Interviewer: The target is a bacterial DUF4404 family protein: MAGSITVDRLVQELEKLKTQMDAGELKHSEYDQRLSRVIAELRERGIDADRAAITAALDGLLQKGTIVPSVRQHLEKRLGLTS

The starting binder is an antibody Fv: VH: QVQLVQSGAEVKKPGSSVKVSCKASGGSDDDYDDGWVRQAPGQGLEWVGSVNPDVGLRNYARKFQGRVTITADKSSNIAYMELTSLRFEDTAVYYCARAELIGGNSNHHVPSEAITVWGQGTTVTVSS VL: QSALTQPPSASGSPGQSVTISCTGTYNNNISGNLVSWYQQHAGKVPKLMIFEVSKRASGVPDRFSGSKSGNTASLTVSGLQAEDEADYYCSSLDVKEALDVFGGGTKLTVL

Co-folded model of the target and the binder:
Amino acid sequence: MAGSITVDRLVQELEKLKTQMDAGELKHSEYDQRLSRVIAELRERGIDADRAAITAALDGLLQKGTIVPSVRQHLEKRLGLTS
Amino acid sequence: QVQLVQSGAEVKKPGSSVKVSCKASGGSDDDYDDGWVRQAPGQGLEWVGSVNPDVGLRNYARKFQGRVTITADKSSNIAYMELTSLRFEDTAVYYCARAELIGGNSNHHVPSEAITVWGQGTTVTVSS
Amino acid sequence: QSALTQPPSASGSPGQSVTISCTGTYNNNISGNLVSWYQQHAGKVPKLMIFEVSKRASGVPDRFSGSKSGNTASLTVSGLQAEDEADYYCSSLDVKEALDVFGGGTKLTVL
Repeated sequence: MAGSITVDRLVQELEKLKTQMDAGELKHSEYDQRLSRVIAELRERGIDADRAAITAALDGLLQKGTIVPSVRQHLEKRLGLTS
Repeated sequence: QVQLVQSGAEVKKPGSSVKVSCKASGGSDDDYDDGWVRQAPGQGLEWVGSVNPDVGLRNYARKFQGRVTITADKSSNIAYMELTSLRFEDTAVYYCARAELIGGNSNHHVPSEAITVWGQGTTVTVSS
Repeated sequence: QSALTQPPSASGSPGQSVTISCTGTYNNNISGNLVSWYQQHAGKVPKLMIFEVSKRASGVPDRFSGSKSGNTASLTVSGLQAEDEADYYCSSLDVKEALDVFGGGTKLTVL
């Protein structure tokens, strides 16, 4: 089976985007494009983690301010965590 | 049952702009993209772009970057596609298309996405 | 210029099987398990037939099947019927552009 995205990789990519935004290196439209590409990778490859691990990671990112609530909610849906 | 109803046909001159609307009715959706697909006479289907109305994430096909704006108003259930600097080759039927989460990869817990609902199409004719 | 290559036409007689191919181009490989097929009768809007390579959309008869091998996806229509005459489009995810792309379409004729 081709490799899935790990939770650590997902976290790294989102933290990278936050760092670049904070440094003024990305316009909002470029952030949106990069985030959309992360989501496309998840669609193609999936994520190799259980639901609890993914939820804990998203909670951590939200608590740190790495992502905003709307992005957290969107990722939940894309990762199949909502019923 | 979501139904998508689009605004009526448009005849435009080269260099002008067109804005097509798409109203959704029925059904309840949590996550979807408001997509736009066009089909020139006798030609195939071509993605124009999409927007997710909850997050505001927009994705435009490269050939339309700079000329297209896709917006959605979740409160009214209306999506719009505006195409500027119209050319003769922009003559086409423009479909709004709702892309929804409908399945998932068996081993990855990530739902698939596909176009599940199409609007009736809006004919845009660019003629001098 | 389509991002996915399909034969422009295919044909078969009633009762036969026809297979339509969809091959990724240099810049647009067929993404994982994210292949969809759409049917479009003349003058009508497209209809989703297959998603995730091989899963049938609701209401689609089981004589429509999909598969993938390497960079080529296939739609097979068995027990060909007159109403199967239509244009068929494959679609796959372009991960780099974060949007789906369509094949050029195949006109299926029932002889």

Where do they meet?

Designer: Mainly on the target's helices, around D32 to E44 and V71 to R78, where binder carboxylates pair with R43, K77 and R78. I prefix heavy-chain residues with H: and light-chain residues with L:, numbering each chain sequentially; target residues have no prefix. All structures and binding changes here are computed, and none is confirmed by measurement.

Interviewer: Does H:L57->P/L:L34->I bind more tightly or more loosely than the start?

Designer: Far more loosely, the prediction says. H:L57 originally rests against D32 and L35, and L:L34 against R43 and E44. The variant has no reliable docking arrangement. Proline may distort CDR-H2, but I can't separate the substitutions.

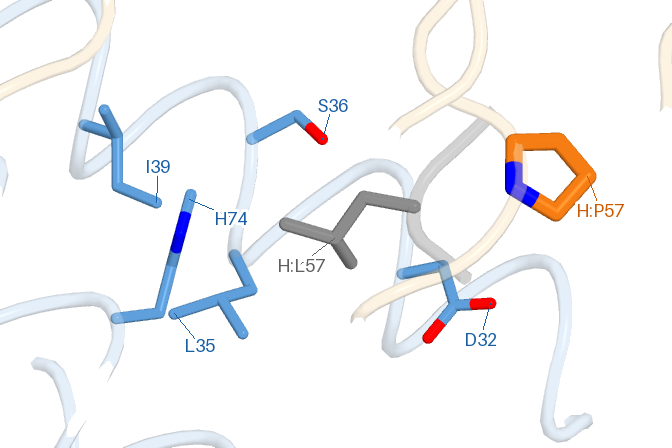
H:L57->P laid onto the earlier pose near D32, L35 and S36, with the old side chain gray, the new orange and target residues blue. Dashes in these pictures mark polar contacts in a single prediction; the text counts only contacts that most of the models share.

Interviewer: Does H:V110->I/L:L34->E weaken binding?

Designer: No, it is predicted to strengthen it, and becomes the current lead. In CDR-H3, isoleucine keeps valine's contact with G46 and also reaches the hydrophobic L42 and L79. In CDR-L1, glutamate adds a salt bridge to R43. Either could contribute.

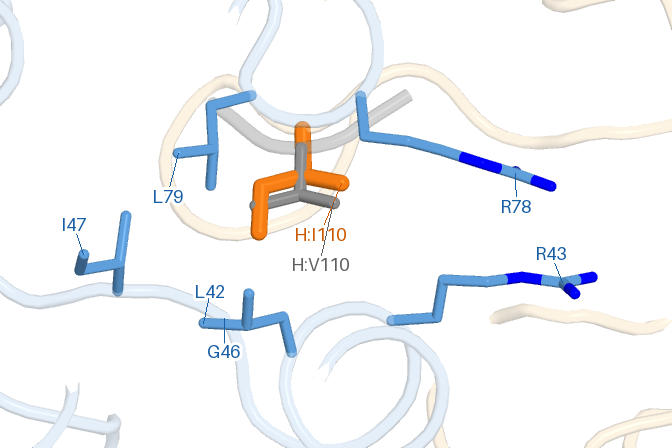
H:V110->I beside L42, G46 and L79.

Interviewer: Would H:E113->D/L:L93->I mature affinity?

Designer: No, predicted affinity erodes sharply. Aspartate still bridges R43 and R78 from CDR-H3, and isoleucine still touches A40 and R43 from CDR-L3. These contacts don't explain the loss.

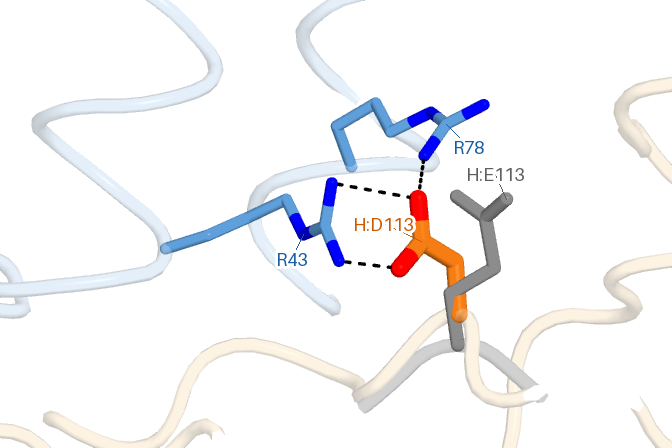
H:E113->D with R43 and R78.

Interviewer: After L:G32->K/L:K96->S, is binding more or less avid?

Designer: More avid in the model, so this becomes the current lead. L:K32 makes a backbone hydrogen bond to E44, which glycine only grazed. L:S96 keeps the backbone bond to R37, and removing lysine may ease repulsion there. Elsewhere, H:R58 gains a backbone bond to D32, while H:N59 trades its hydrogen bond to S36 for packing.

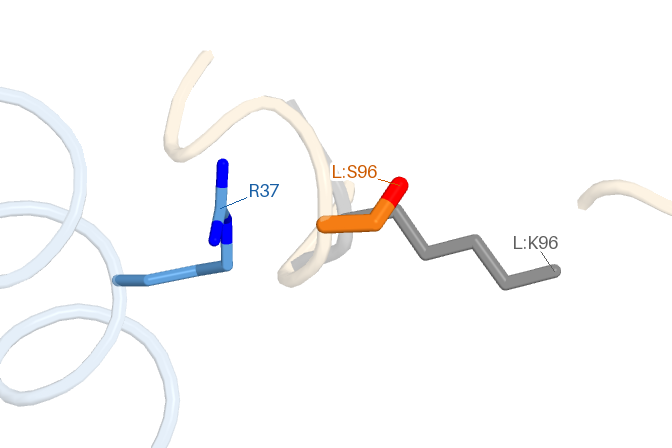
L:K96->S beside R37.

Interviewer: With H:N52->P/H:N107->G, would binding get stronger?

Designer: It is expected to stay about the same, so the current lead stands. Proline in CDR-H2 settles against H74, which asparagine hardly reaches. Neither residue at H:107 holds a steady contact, and small gains and losses elsewhere may cancel.

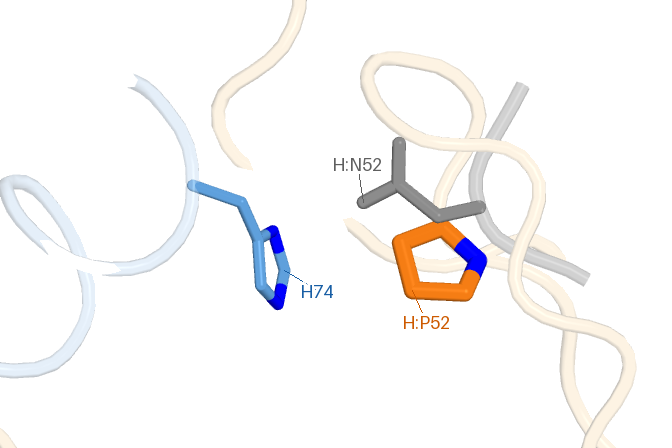
H:N52->P beside H74.

Interviewer: How does H:N59->H/H:N107->Y/L:A98->Y affect the favourability of binding?

Designer: Computed favourability goes down. H:H59 adds a hydrogen bond to S36, L:Y98 gains one to R37 but leaves S36, and H:Y107 merely brushes S4. Meanwhile, H:V55 loses S70 and H:R58 loses D32, so the larger rings may displace CDR-H2.

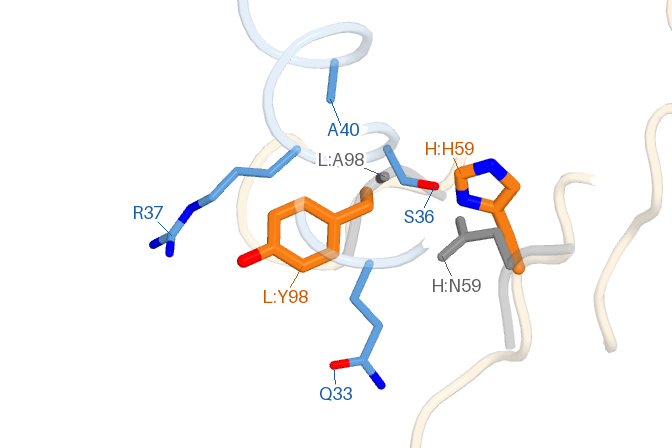
L:A98->Y and H:N59->H near S36, R37 and A40.

Interviewer: Is L:S31->F/L:L93->E a tighter or looser binder?

Designer: Much looser, by prediction. Phenylalanine gives up serine's hydrogen bond to E44. L:E93 turns leucine's packing on R43 into a salt bridge, but H:E113 loses its own bridge to that arginine, suggesting the carboxylates compete. H:I110 also loses G46 and L79.

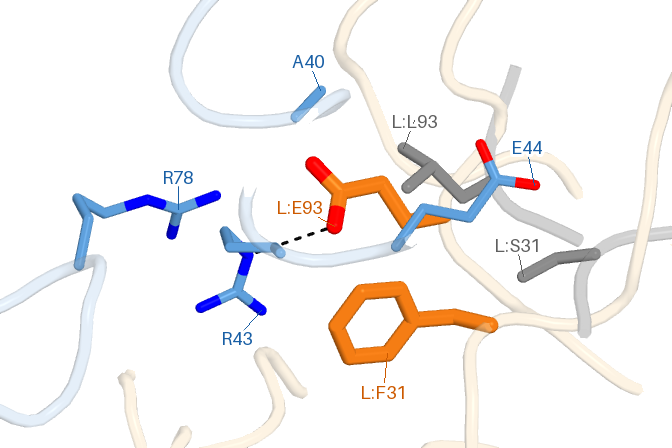
L:L93->E and L:S31->F near A40, R43 and E44.

Interviewer: Does H:G56->R/H:I110->Y make a weaker binder?

Designer: Yes, a far weaker one in the model. Arginine, like glycine, scarcely meets D32. Tyrosine keeps isoleucine's contacts with R43, G46 and L79 and adds a hydrogen bond to the I47 backbone. The contacts don't account for this; ring bulk or losing a flexible CDR-H2 glycine might.

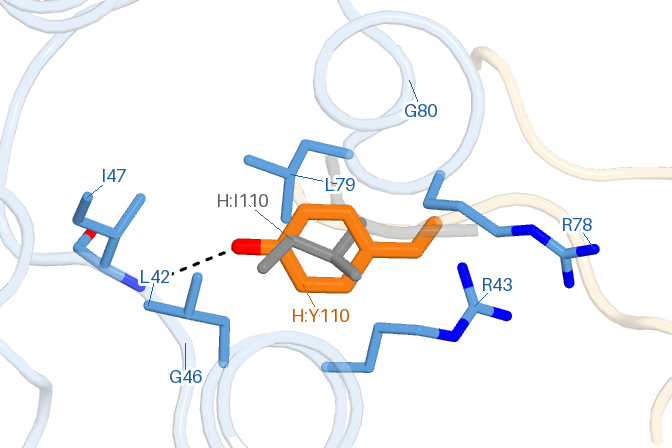
H:I110->Y among R43, G46, I47 and L79.

Interviewer: Is H:N59->T/L:V95->N affinity-maturing?

Designer: No, it lowers predicted affinity. Threonine adds a hydrogen bond to S36. However, L:V95 lies across A40, E41 and E44, and asparagine retains only E44. A polar amide probably covers that helix face less well.

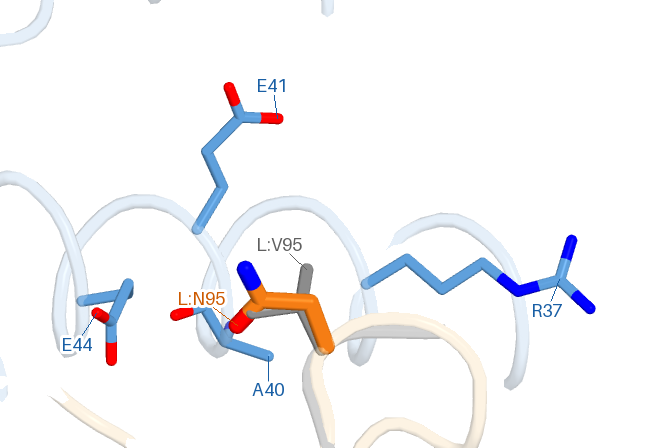
L:V95->N near A40, E41 and E44.

Interviewer: Does H:V55->Q/L:S31->N/L:K32->N bind more or less avidly?

Designer: Much less avidly, the calculation suggests. In the current lead, H:V55 sits against S70 and H74, while L:S31 and L:K32 hydrogen-bond to E44. The variant yields no trustworthy pose, so I can't tell which contacts fail.

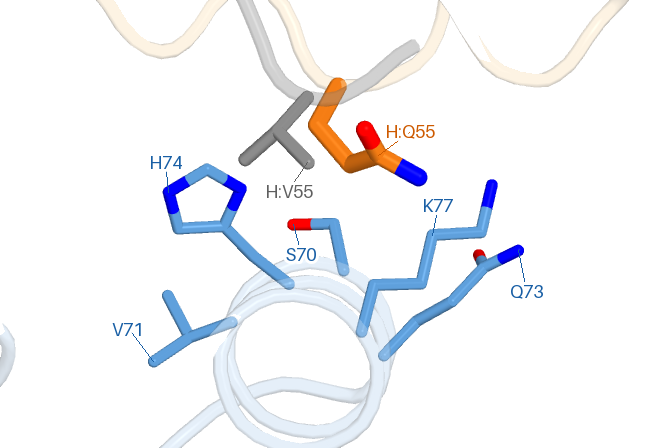
H:V55->Q near S70, V71 and H74.

Interviewer: Would H:L57->E/L:V95->A/L:A98->G strengthen binding?

Designer: No, it is expected to weaken it. Glutamate leaves D32 and L35 for S36, a hydrogen bond to H74 and a salt bridge with R78. L:A95 loses E41, and L:G98 loses S36 and R37. The lost packing may outweigh the new polar contacts.

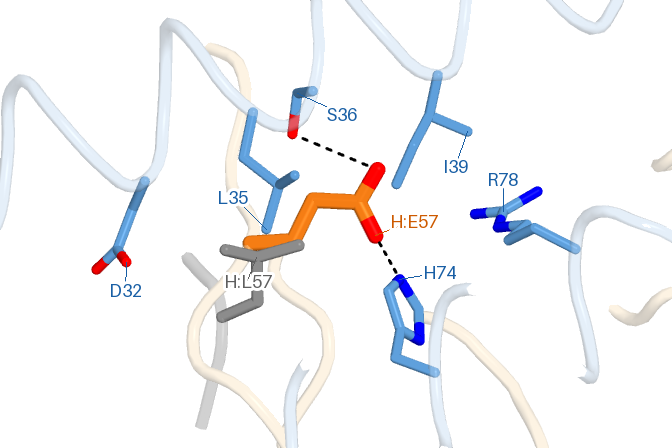
H:L57->E amid D32, L35, H74 and R78.

Interviewer: What does H:N52->T/L:S96->L do to the favourability of binding?

Designer: It is essentially unaffected in the prediction, and the current lead stays. Threonine leans on H74, as proline does. Leucine preserves the bond to R37, which runs through the backbone and so plausibly tolerates different side chains.

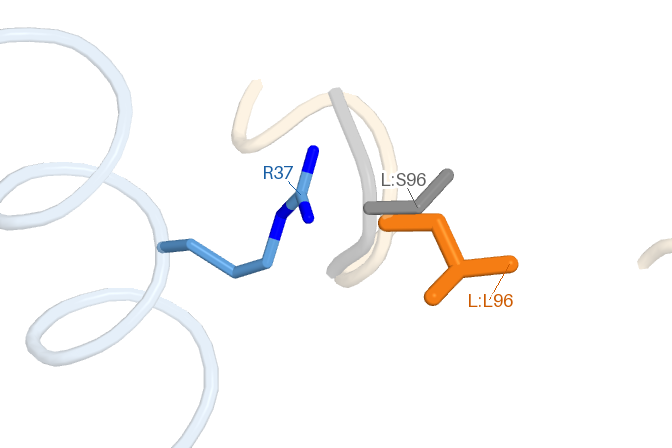
L:S96->L beside R37.

Interviewer: Does H:D33->S/L:L93->P tighten or loosen binding?

Designer: It loosens modelled binding greatly. Serine forfeits the CDR-H1 salt bridge with R78. Proline still touches R43 but may reshape CDR-L3. Every variant replacing L:L93 fares much worse, though each carries another substitution.

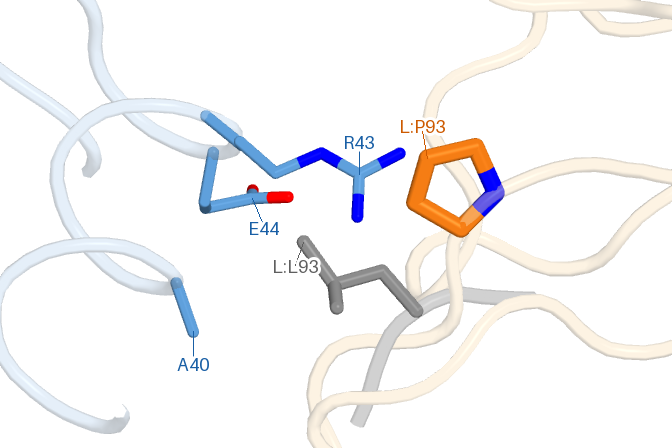
L:L93->P near A40, R43 and E44.

Interviewer: Is H:L57->S/H:R58->S a weaker binder?

Designer: No, predicted binding is about unchanged, so we keep the current lead. H:S57 retains D32 but loses L35, and H:S58 gives up the backbone bond to D32. This edge seems able to spare those contacts, so the earlier losses with proline and glutamate probably involve more than removing leucine.

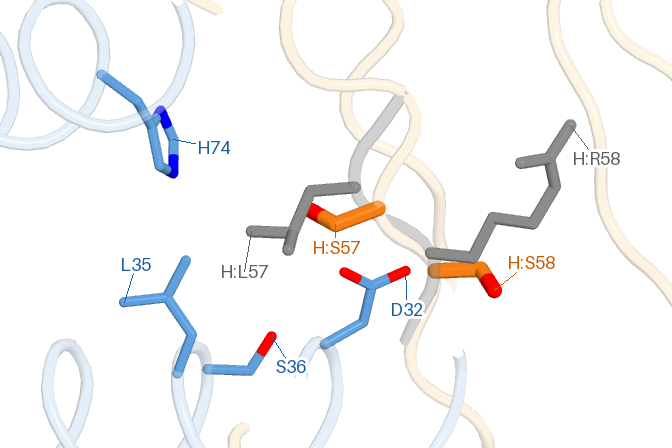
H:L57->S and H:R58->S near D32 and L35.

Interviewer: Would H:D31->G/H:N107->V/H:H108->T count as affinity maturation?

Designer: Yes, predicted affinity rises, making this the current lead. Unlike asparagine, H:V107 nestles against I54 and L81, a hydrophobic patch suited to valine. H:T108 drops histidine's faint contacts with S4 and I47. H:G31 largely releases K77, and H:D30 takes over, adding a salt bridge. No substitution gets sole credit.

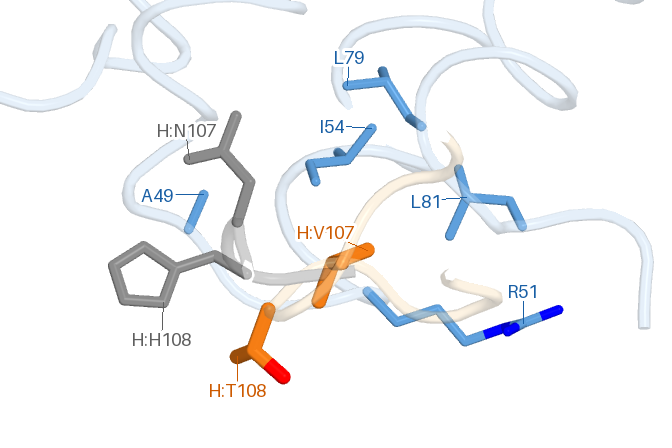
H:N107->V and H:H108->T near I54 and L81, with the old binder laid onto the new pose.

Interviewer: With H:L101->A/H:V107->E, would binding strengthen?

Designer: No, it is predicted to weaken greatly. Alanine loses leucine's packing along K77 and R78, and glutamate abandons I54 and L81, where a charge is presumably unwelcome. H:D30 also loses K77.

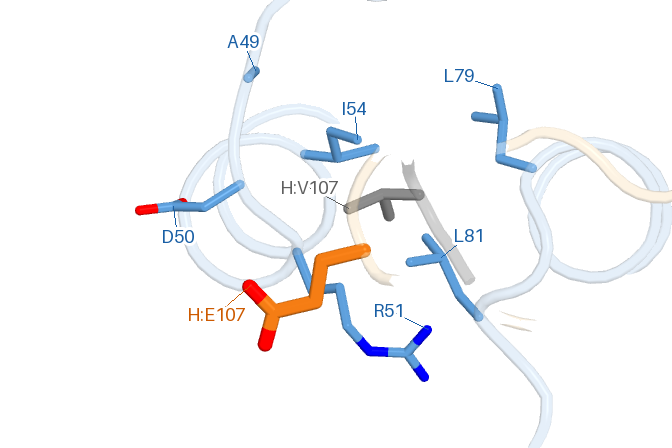
H:V107->E near I54, L79 and L81.

Interviewer: Which design comes out best overall?

Designer: The one carrying H:D31->G/H:N107->V/H:H108->T/H:V110->I/L:G32->K/L:L34->E/L:K96->S. It is predicted to bind far better than the start, with a confidently modelled interface.

Its sequence is: VH: QVQLVQSGAEVKKPGSSVKVSCKASGGSDDGYDDGWVRQAPGQGLEWVGSVNPDVGLRNYARKFQGRVTITADKSSNIAYMELTSLRFEDTAVYYCARAELIGGNSVTHIPSEAITVWGQGTTVTVSS VL: QSALTQPPSASGSPGQSVTISCTGTYNNNISKNEVSWYQQHAGKVPKLMIFEVSKRASGVPDRFSGSKSGNTASLTVSGLQAEDEADYYCSSLDVSEALDVFGGGTKLTVL

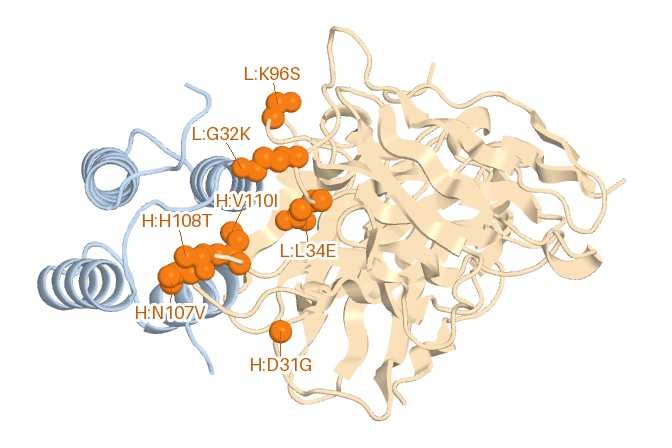
The final complex, with the target pale blue, the binder pale orange and side chains differing from the start as orange spheres.

Interviewer: What does this target want from a binder?

Designer: The predictions favor carboxylates facing its basic residues: H:D30 and H:D54 at K77, H:D33 and H:E113 at R78, and H:E113, L:E34 and L:D100 at R43. They also favor aliphatic side chains: H:V107 on I54 and L81, H:I110 on L79, H:L101 along K77 and R78, H:V55 on S70 and V71, L:L93 against R43, and L:V95 across A40, E41 and E44. L:S31 and L:K32 supply hydrogen bonds to E44, while H:52 and L:96 appear tolerant.

They argue against replacing L:L93, shortening H:E113, trading aliphatic packing for charged or amide groups, and putting tyrosine at H:110 or L:98. Because substitutions come in groups, each warning is an inference. An extra hydrogen bond or salt bridge repeatedly accompanies weaker predicted binding, so weigh each new contact against what it displaces.